# A nanobody against a Streptacidiphilus cupin

Our target is a cupin from Streptacidiphilus: MHELPLVAATQLQQARSSSHGRASRLLLHMNMLRTSLIALTKGSVLDEHEAPHAGTLQVLEGKIRLSAESGATLELAAGELAEVPQERHDLLAISDAVVLLTTVTGVSGPEF

Our starting binder is a nanobody: QVQLVESGGGLVQAEGSLRLSCLVSGDYTDILAMGWYRQAPGKQREFVARINDEDRIDYADSVRGRFTISKDNSKKTLYLQMGSLQPEDTAVYYCRLEADGSYWGQGTQVTVSS

The predicted pose of the binder on its target:
Amino acid sequence: MHELPLVAATQLQQARSSSHGRASRLLLHMNMLRTSLIALTKGSVLDEHEAPHAGTLQVLEGKIRLSAESGATLELAAGELAEVPQERHDLLAISDAVVLLTTVTGVSGPEF
Amino acid sequence: QVQLVESGGGLVQAEGSLRLSCLVSGDYTDILAMGWYRQAPGKQREFVARINDEDRIDYADSVRGRFTISKDNSKKTLYLQMGSLQPEDTAVYYCRLEADGSYWGQGTQVTVSS
């Protein structure tokens, strides 16, 4: 069990002291399912080159903007949840922000 | 409508220096951050440096201590002072503006010879 408000406060403090403006912590790793808490300082960008097979993004604190390579954008604030785009995308912190990212990885092949 | 034009790239020997400039023009609002990214041949684009609207500055570990980002708001220009250049710094350098949208320049080539 993880106390998300405590983890969020800790990771945000670490993001503020980081040269990249970002700090993340893997909270759950259940086979192909991963849940990470990611803190970003205002103006920081998390640039994803490949979309996961599936994923969700929940904002715990602050405000972020998701931008897909296609040009589509979506802004999320604390308490909001969205799917991760299935195309190349990035995540911009509009304010100091903390998000919970859950992804499914390692799924492959055309096999049923 | 928003345009970012990089300049100052070129060929330089190892241990040399270059100063990149990025002139920003057009209509945009709500500046959040400005920064530099680079892409070497056959590699993914990577973050180099960023300055946000509260003047917090972030650098990639590979350039910290050698590169300095700065801006001149009166000239609407972002700078990257690059020192102690090495062949692995060879790349196309891109300016990026995060505002009411995300905007990119066309890039300027930096080539560092050994």

The site we are looking at combines strands and loops. The target's strands supply hydrophobic Val45 and Leu92 alongside polar and charged residues such as Arg22, Ser44, Arg65, Ser67 and Asp90. Its loops add His20, Thr41, Lys42, Asp47, Arg88 and Ile94, among others.

Every structure and every change in binding here comes from computation, not measurement. Numbering runs sequentially along each chain and follows no antibody scheme. Each candidate is compared with the baseline, the best design so far. At first that is the starting nanobody, which has no reliable placement on the target.

## CDR2 and the neighboring loops

We begin in the binder's CDR2. For the R50K variant, the predicted strength of binding shrinks. Lysine keeps the positive charge but gives up arginine's broad hydrogen-bonding group. Neither version docks convincingly, so we cannot point to a lost contact.

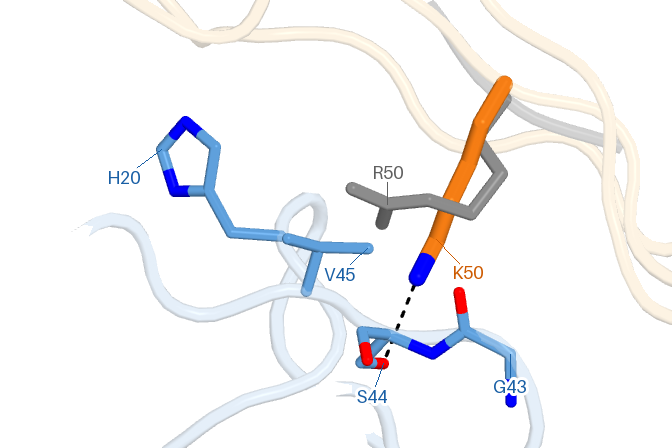
R50K near target His20, Gly43, Ser44 and Val45, with the old side chain gray, the new one orange and the target's residues blue. These views use one predicted model apiece and draw its polar contacts as dashes; some don't hold up in repeat predictions, and the text doesn't count them.

Once N52Q is introduced, the modelled interaction weakens. This CDR2 amide now reaches one carbon farther, but the placement remains too uncertain to tell us why that hurts.

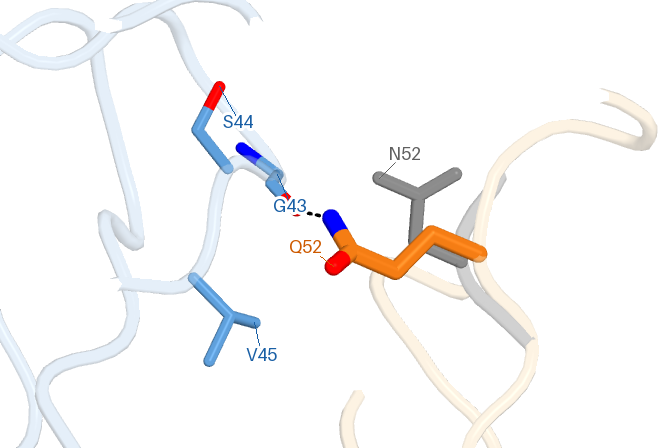
N52Q near target Gly43, Ser44 and Val45, with the old binder laid onto the new pose.

Taken on its own, R50I appears to disfavor binding in the prediction. A branched hydrocarbon replaces the charge, again with no dependable contacts. Since lysine also falls short, positive charge alone seems not to account for the preference for arginine.

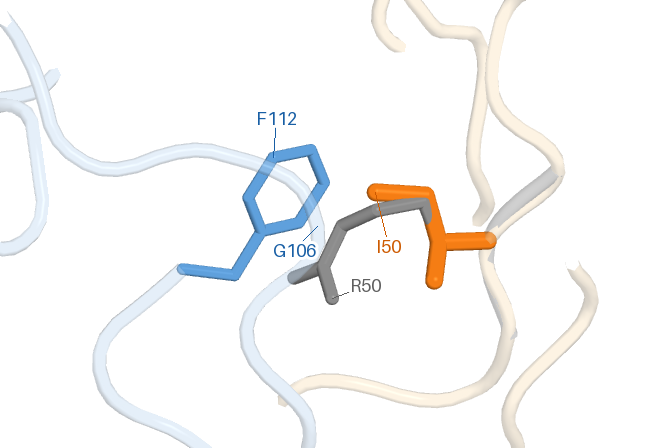
R50I near target Gly106 and Phe112, with the old binder laid onto the new pose.

Now compare E54Y with the baseline: the variant is predicted to bind more weakly. Trading a CDR2 acid for an aromatic ring offers more surface to bury, yet no clear binding mode emerges.

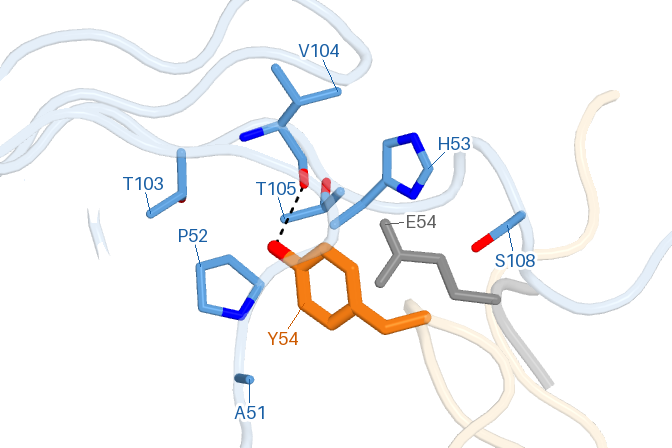
E54Y near target Pro52, His53 and Thr103 to Thr105, with the old binder laid onto the new pose.

Grafting A33T/R50T/D53L/Y59F onto the baseline loosens its computed grip. These substitutions enlarge a CDR1 side chain and strip charged and polar groups from CDR2. The pose is still unresolved, and we cannot divide the blame.

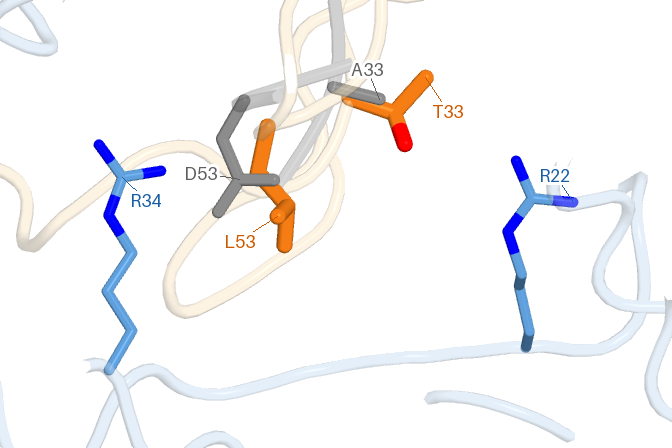
D53L and A33T near target Arg22 and Arg34, with the old binder laid onto the new pose.

Under L32W/R50K/D53N/E98Q, predicted affinity goes down. CDR1 gains a bulky ring, and acids in CDR2 and CDR3 become amides. R50K is unfavorable alone, but without a trustworthy pose we learn little about its companions.

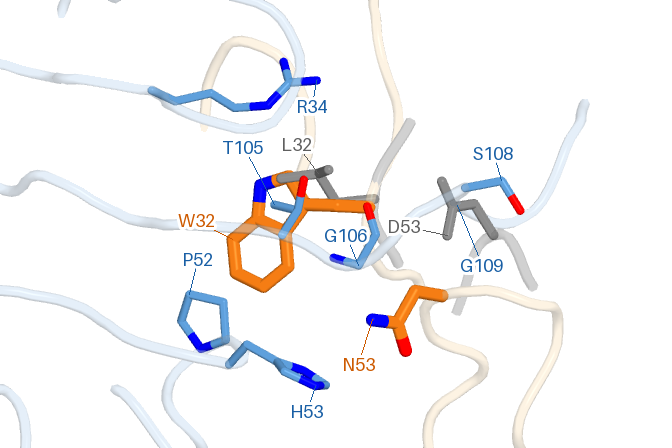
L32W and D53N near target Arg34, Pro52, His53 and Thr105, with the old binder laid onto the new pose.

For R50N/R56D/Y59F/E98R, the expected strength of binding drops. Charges are reversed at binder positions 56 and 98, and another is removed at 50. No reliable contacts are available to explain the result.

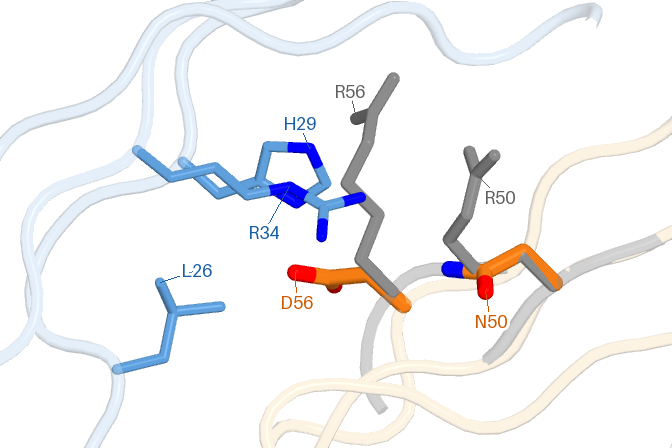
R56D and R50N near target Leu26, His29 and Arg34, with the old binder laid onto the new pose.

Once R56S is introduced, the modelled interaction stays about the same. A long CDR2 cation becomes a small alcohol, but we are comparing two poorly placed binders, which says little about this position in a formed interface. The starting design remains our baseline.

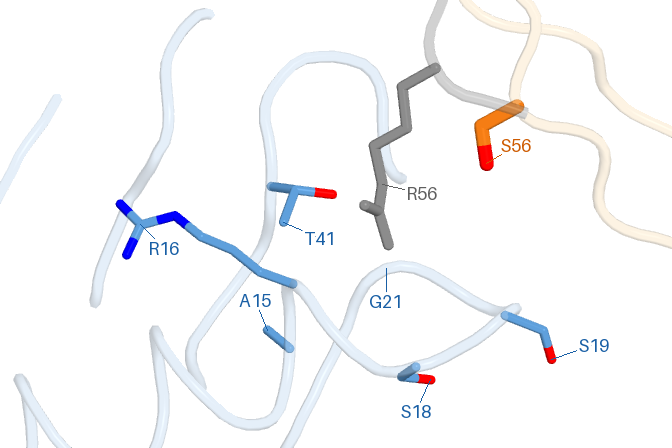
R56S near target Arg16, Ser18, Ser19 and Thr41.

## CDR3 and the target's strands

Taken on its own, E98M strongly favors predicted binding. With glutamate at this CDR3 position there is no dependable pose. With methionine there is one, and the new side chain rests against target Val45 and Leu92. A plausible reading is that this hydrophobic patch welcomes a flexible, nonpolar side chain, whereas burying a carboxylate there is costly. E98M enters the baseline.

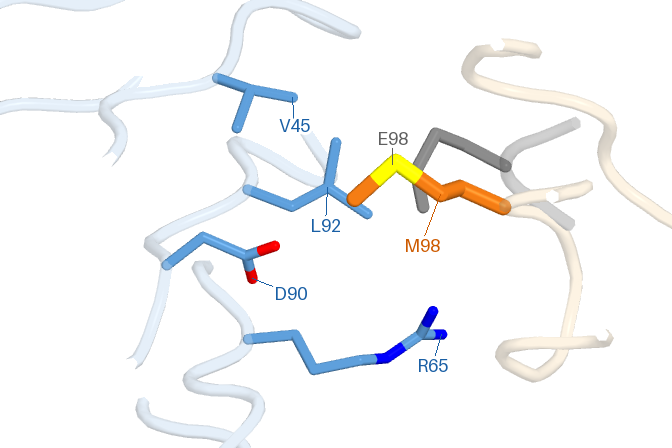
E98M near target Val45, Arg65, Asp90 and Leu92.

So, S102D versus that baseline: the variant is computed to bind tighter. The CDR3 serine only grazes target Arg65, while the aspartate hydrogen-bonds to target Ser67. Its carboxylate is a good acceptor, which probably suits that hydroxyl. Elsewhere, the binder's framework Gln44 gains a hydrogen bond and packing with target Arg88, so the benefit may not be entirely local. We carry S102D forward.

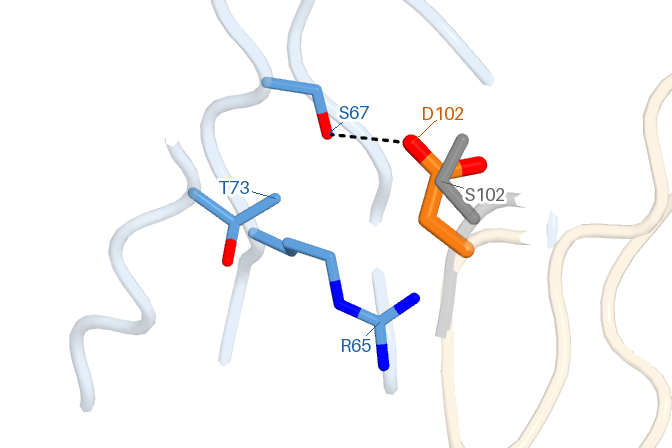
S102D near target Arg65, Ser67 and Thr73.

## The CDR2 and CDR3 sides of the interface

Grafting I31L/N52T/E54D/I57L onto the baseline improves its predicted grip. The substituted residues themselves show little change. Binder position 31, in CDR1, and position 54 make no lasting contact before or after. Thr52 lies against target Gly43 as asparagine did, and Leu57 brushes target Ser19, where isoleucine brushed His20 as well.

The interesting shift is in the binder's unchanged Arg56. It leaves target Gly21 and the backbone of Arg16 and Ser18, and gains hydrogen bonds to target Thr41 and the backbone of Lys42. That reseating may explain the gain, though no single substitution can take the credit. The whole set joins the baseline.

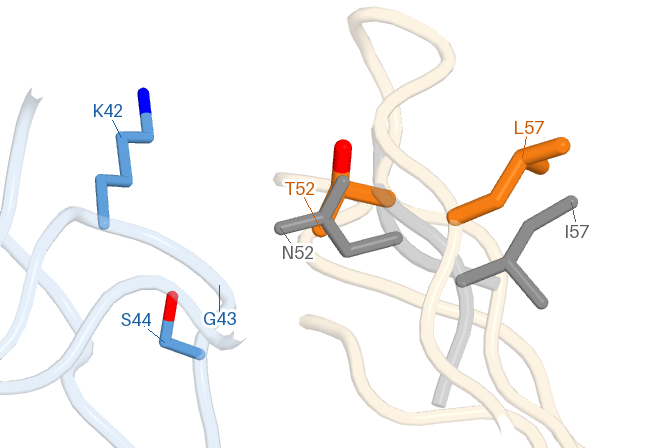
N52T and I57L near target Lys42, Gly43 and Ser44.

Under R56T/D58S/R96N/M98W, predicted affinity falls sharply. Look at what the binder gives up. Arg56 hydrogen-bonds to target Thr41, Ser44 and the Lys42 backbone. Asp58 packs against and hydrogen-bonds to target His20, and forms a salt bridge with Arg22. In CDR3, Arg96 pairs with target Asp90, and Met98 sits on Leu92. With three charges removed and a large ring installed, the variant no longer docks reliably. Any of these substitutions could contribute.

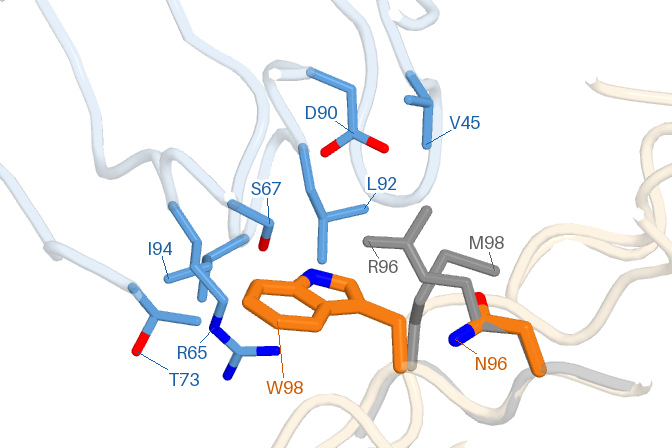
M98W and R96N near target Val45, Asp90 and Leu92, with the variant laid onto the earlier design's pose.

For the D58G variant, the computed strength of binding shrinks. Glycine has no side chain to offer, and this CDR2 position loses its contacts with both target His20 and Arg22. Packing and polar bonds disappear together, so this candidate cannot tell us which matters.

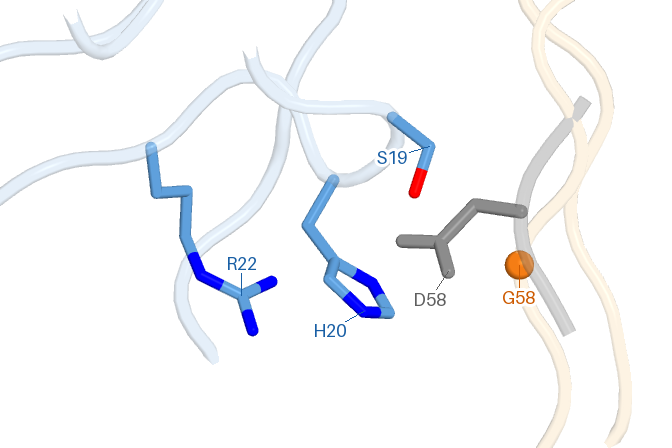
D58G near target Ser19, His20 and Arg22.

Once D58V is introduced, the predicted interaction persists roughly unaltered. Valine also gives up the hydrogen bond and the salt bridge, but it still packs against target His20. Set beside glycine, this suggests that covering the histidine counts for more than carrying a charge, or that better nonpolar packing makes up for the lost bonds. The baseline keeps Asp58.

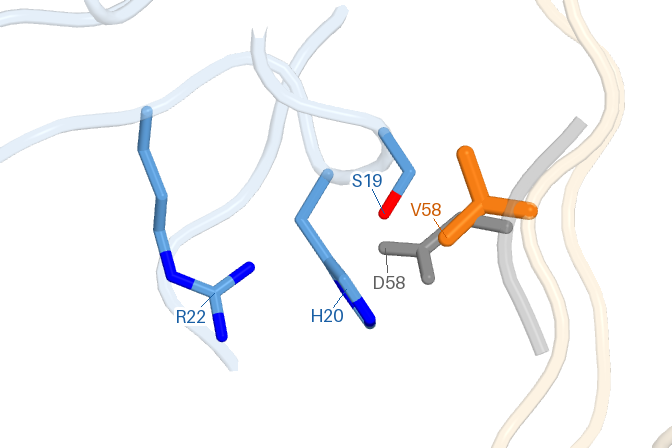
D58V near target Ser19, His20 and Arg22.

Taken on its own, R56Y heavily disfavors modelled binding. Arginine's hydrogen bonds to target Thr41, Ser44 and the Lys42 backbone give way to glancing contacts with Arg16, Ser18 and Thr41. Across the interface, binder Asp102 also loses its bond to target Ser67. A rigid ring with a single hydroxyl probably cannot replace arginine's reach and spread of donors. Recall that serine is tolerated here in the starting design, so arginine seems to matter once the binder is seated well enough to use it.

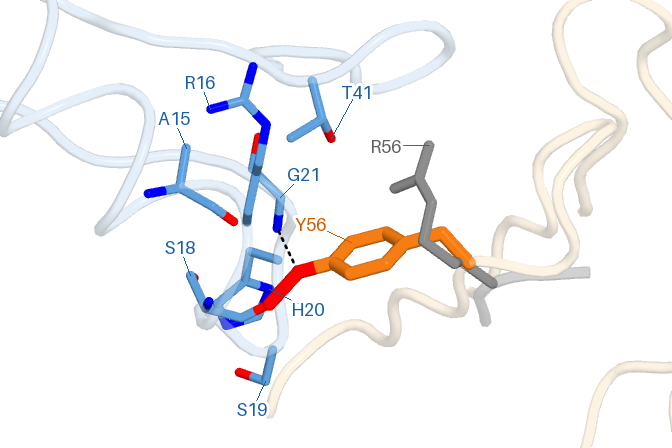
R56Y near target Arg16, Ser18, His20 and Thr41.

Now T52I/M98Y/D100S/G101R versus the baseline: the variant is expected to bind more weakly. Much is preserved. Binder Ile52 still meets target Gly43, Tyr98 covers Val45 as well as Leu92, and Ser100 keeps the backbone hydrogen bond to Arg65. But Arg101 lacks the backbone bond that glycine makes to target Arg65, and binder Leu32 comes away from target Ile94. Replacing a flexible glycine with a cation beside another cation may disturb CDR3, though this candidate does not isolate that effect.

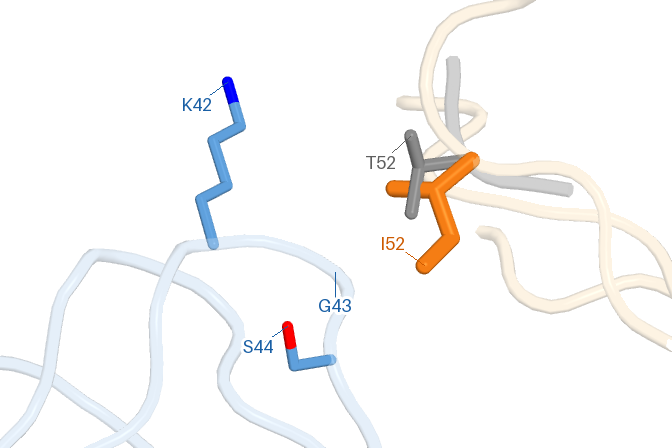
T52I near target Lys42, Gly43 and Ser44.

## What this target wants

The best design combines E98M, S102D and I31L/N52T/E54D/I57L. It is predicted to bind far better than the start, with a confidently modelled interface.

Its sequence is: QVQLVESGGGLVQAEGSLRLSCLVSGDYTDLLAMGWYRQAPGKQREFVARITDDDRLDYADSVRGRFTISKDNSKKTLYLQMGSLQPEDTAVYYCRLMADGDYWGQGTQVTVSS

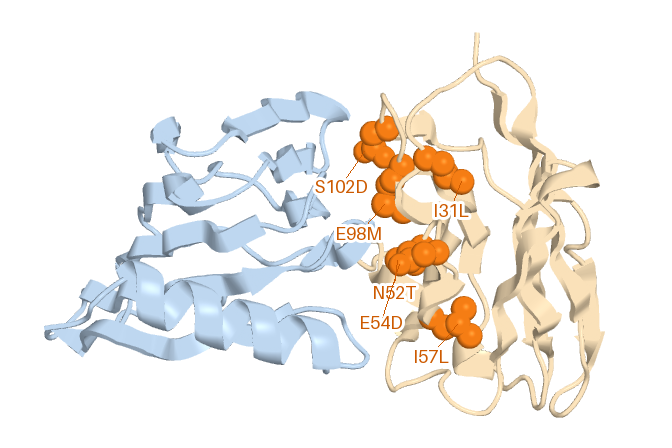
The whole final complex, with the target pale blue, the binder pale orange and the side chains that differ from the start as orange spheres.

In CDR3, the predictions favor a flexible hydrophobic side chain at binder position 98, against target Leu92, and an acceptor such as aspartate at 102, facing Ser67. Between them, the backbone of binder residues 99 to 101 hydrogen-bonds to target Arg65, while binder Arg96 pairs with target Asp90.

In CDR2, they favor arginine at 56, bonding around target Thr41 to Ser44, and a side chain at 58 that covers His20, whether aspartate or valine. Binder Arg50 packs against target Val45 and forms a salt bridge with Asp47. Around this core, binder Leu32 lies on target Lys42, Leu92 and Ile94, and framework Gln44, Arg45 and Phe47 meet target Arg88 and Asp47.

The predictions argue against glutamate at 98, tyrosine at 56 and glycine at 58. More tentatively, they discourage replacing Arg50, tested only in uncertain poses, and introducing aromatic rings at 98 or arginine at 101, tested only alongside other substitutions.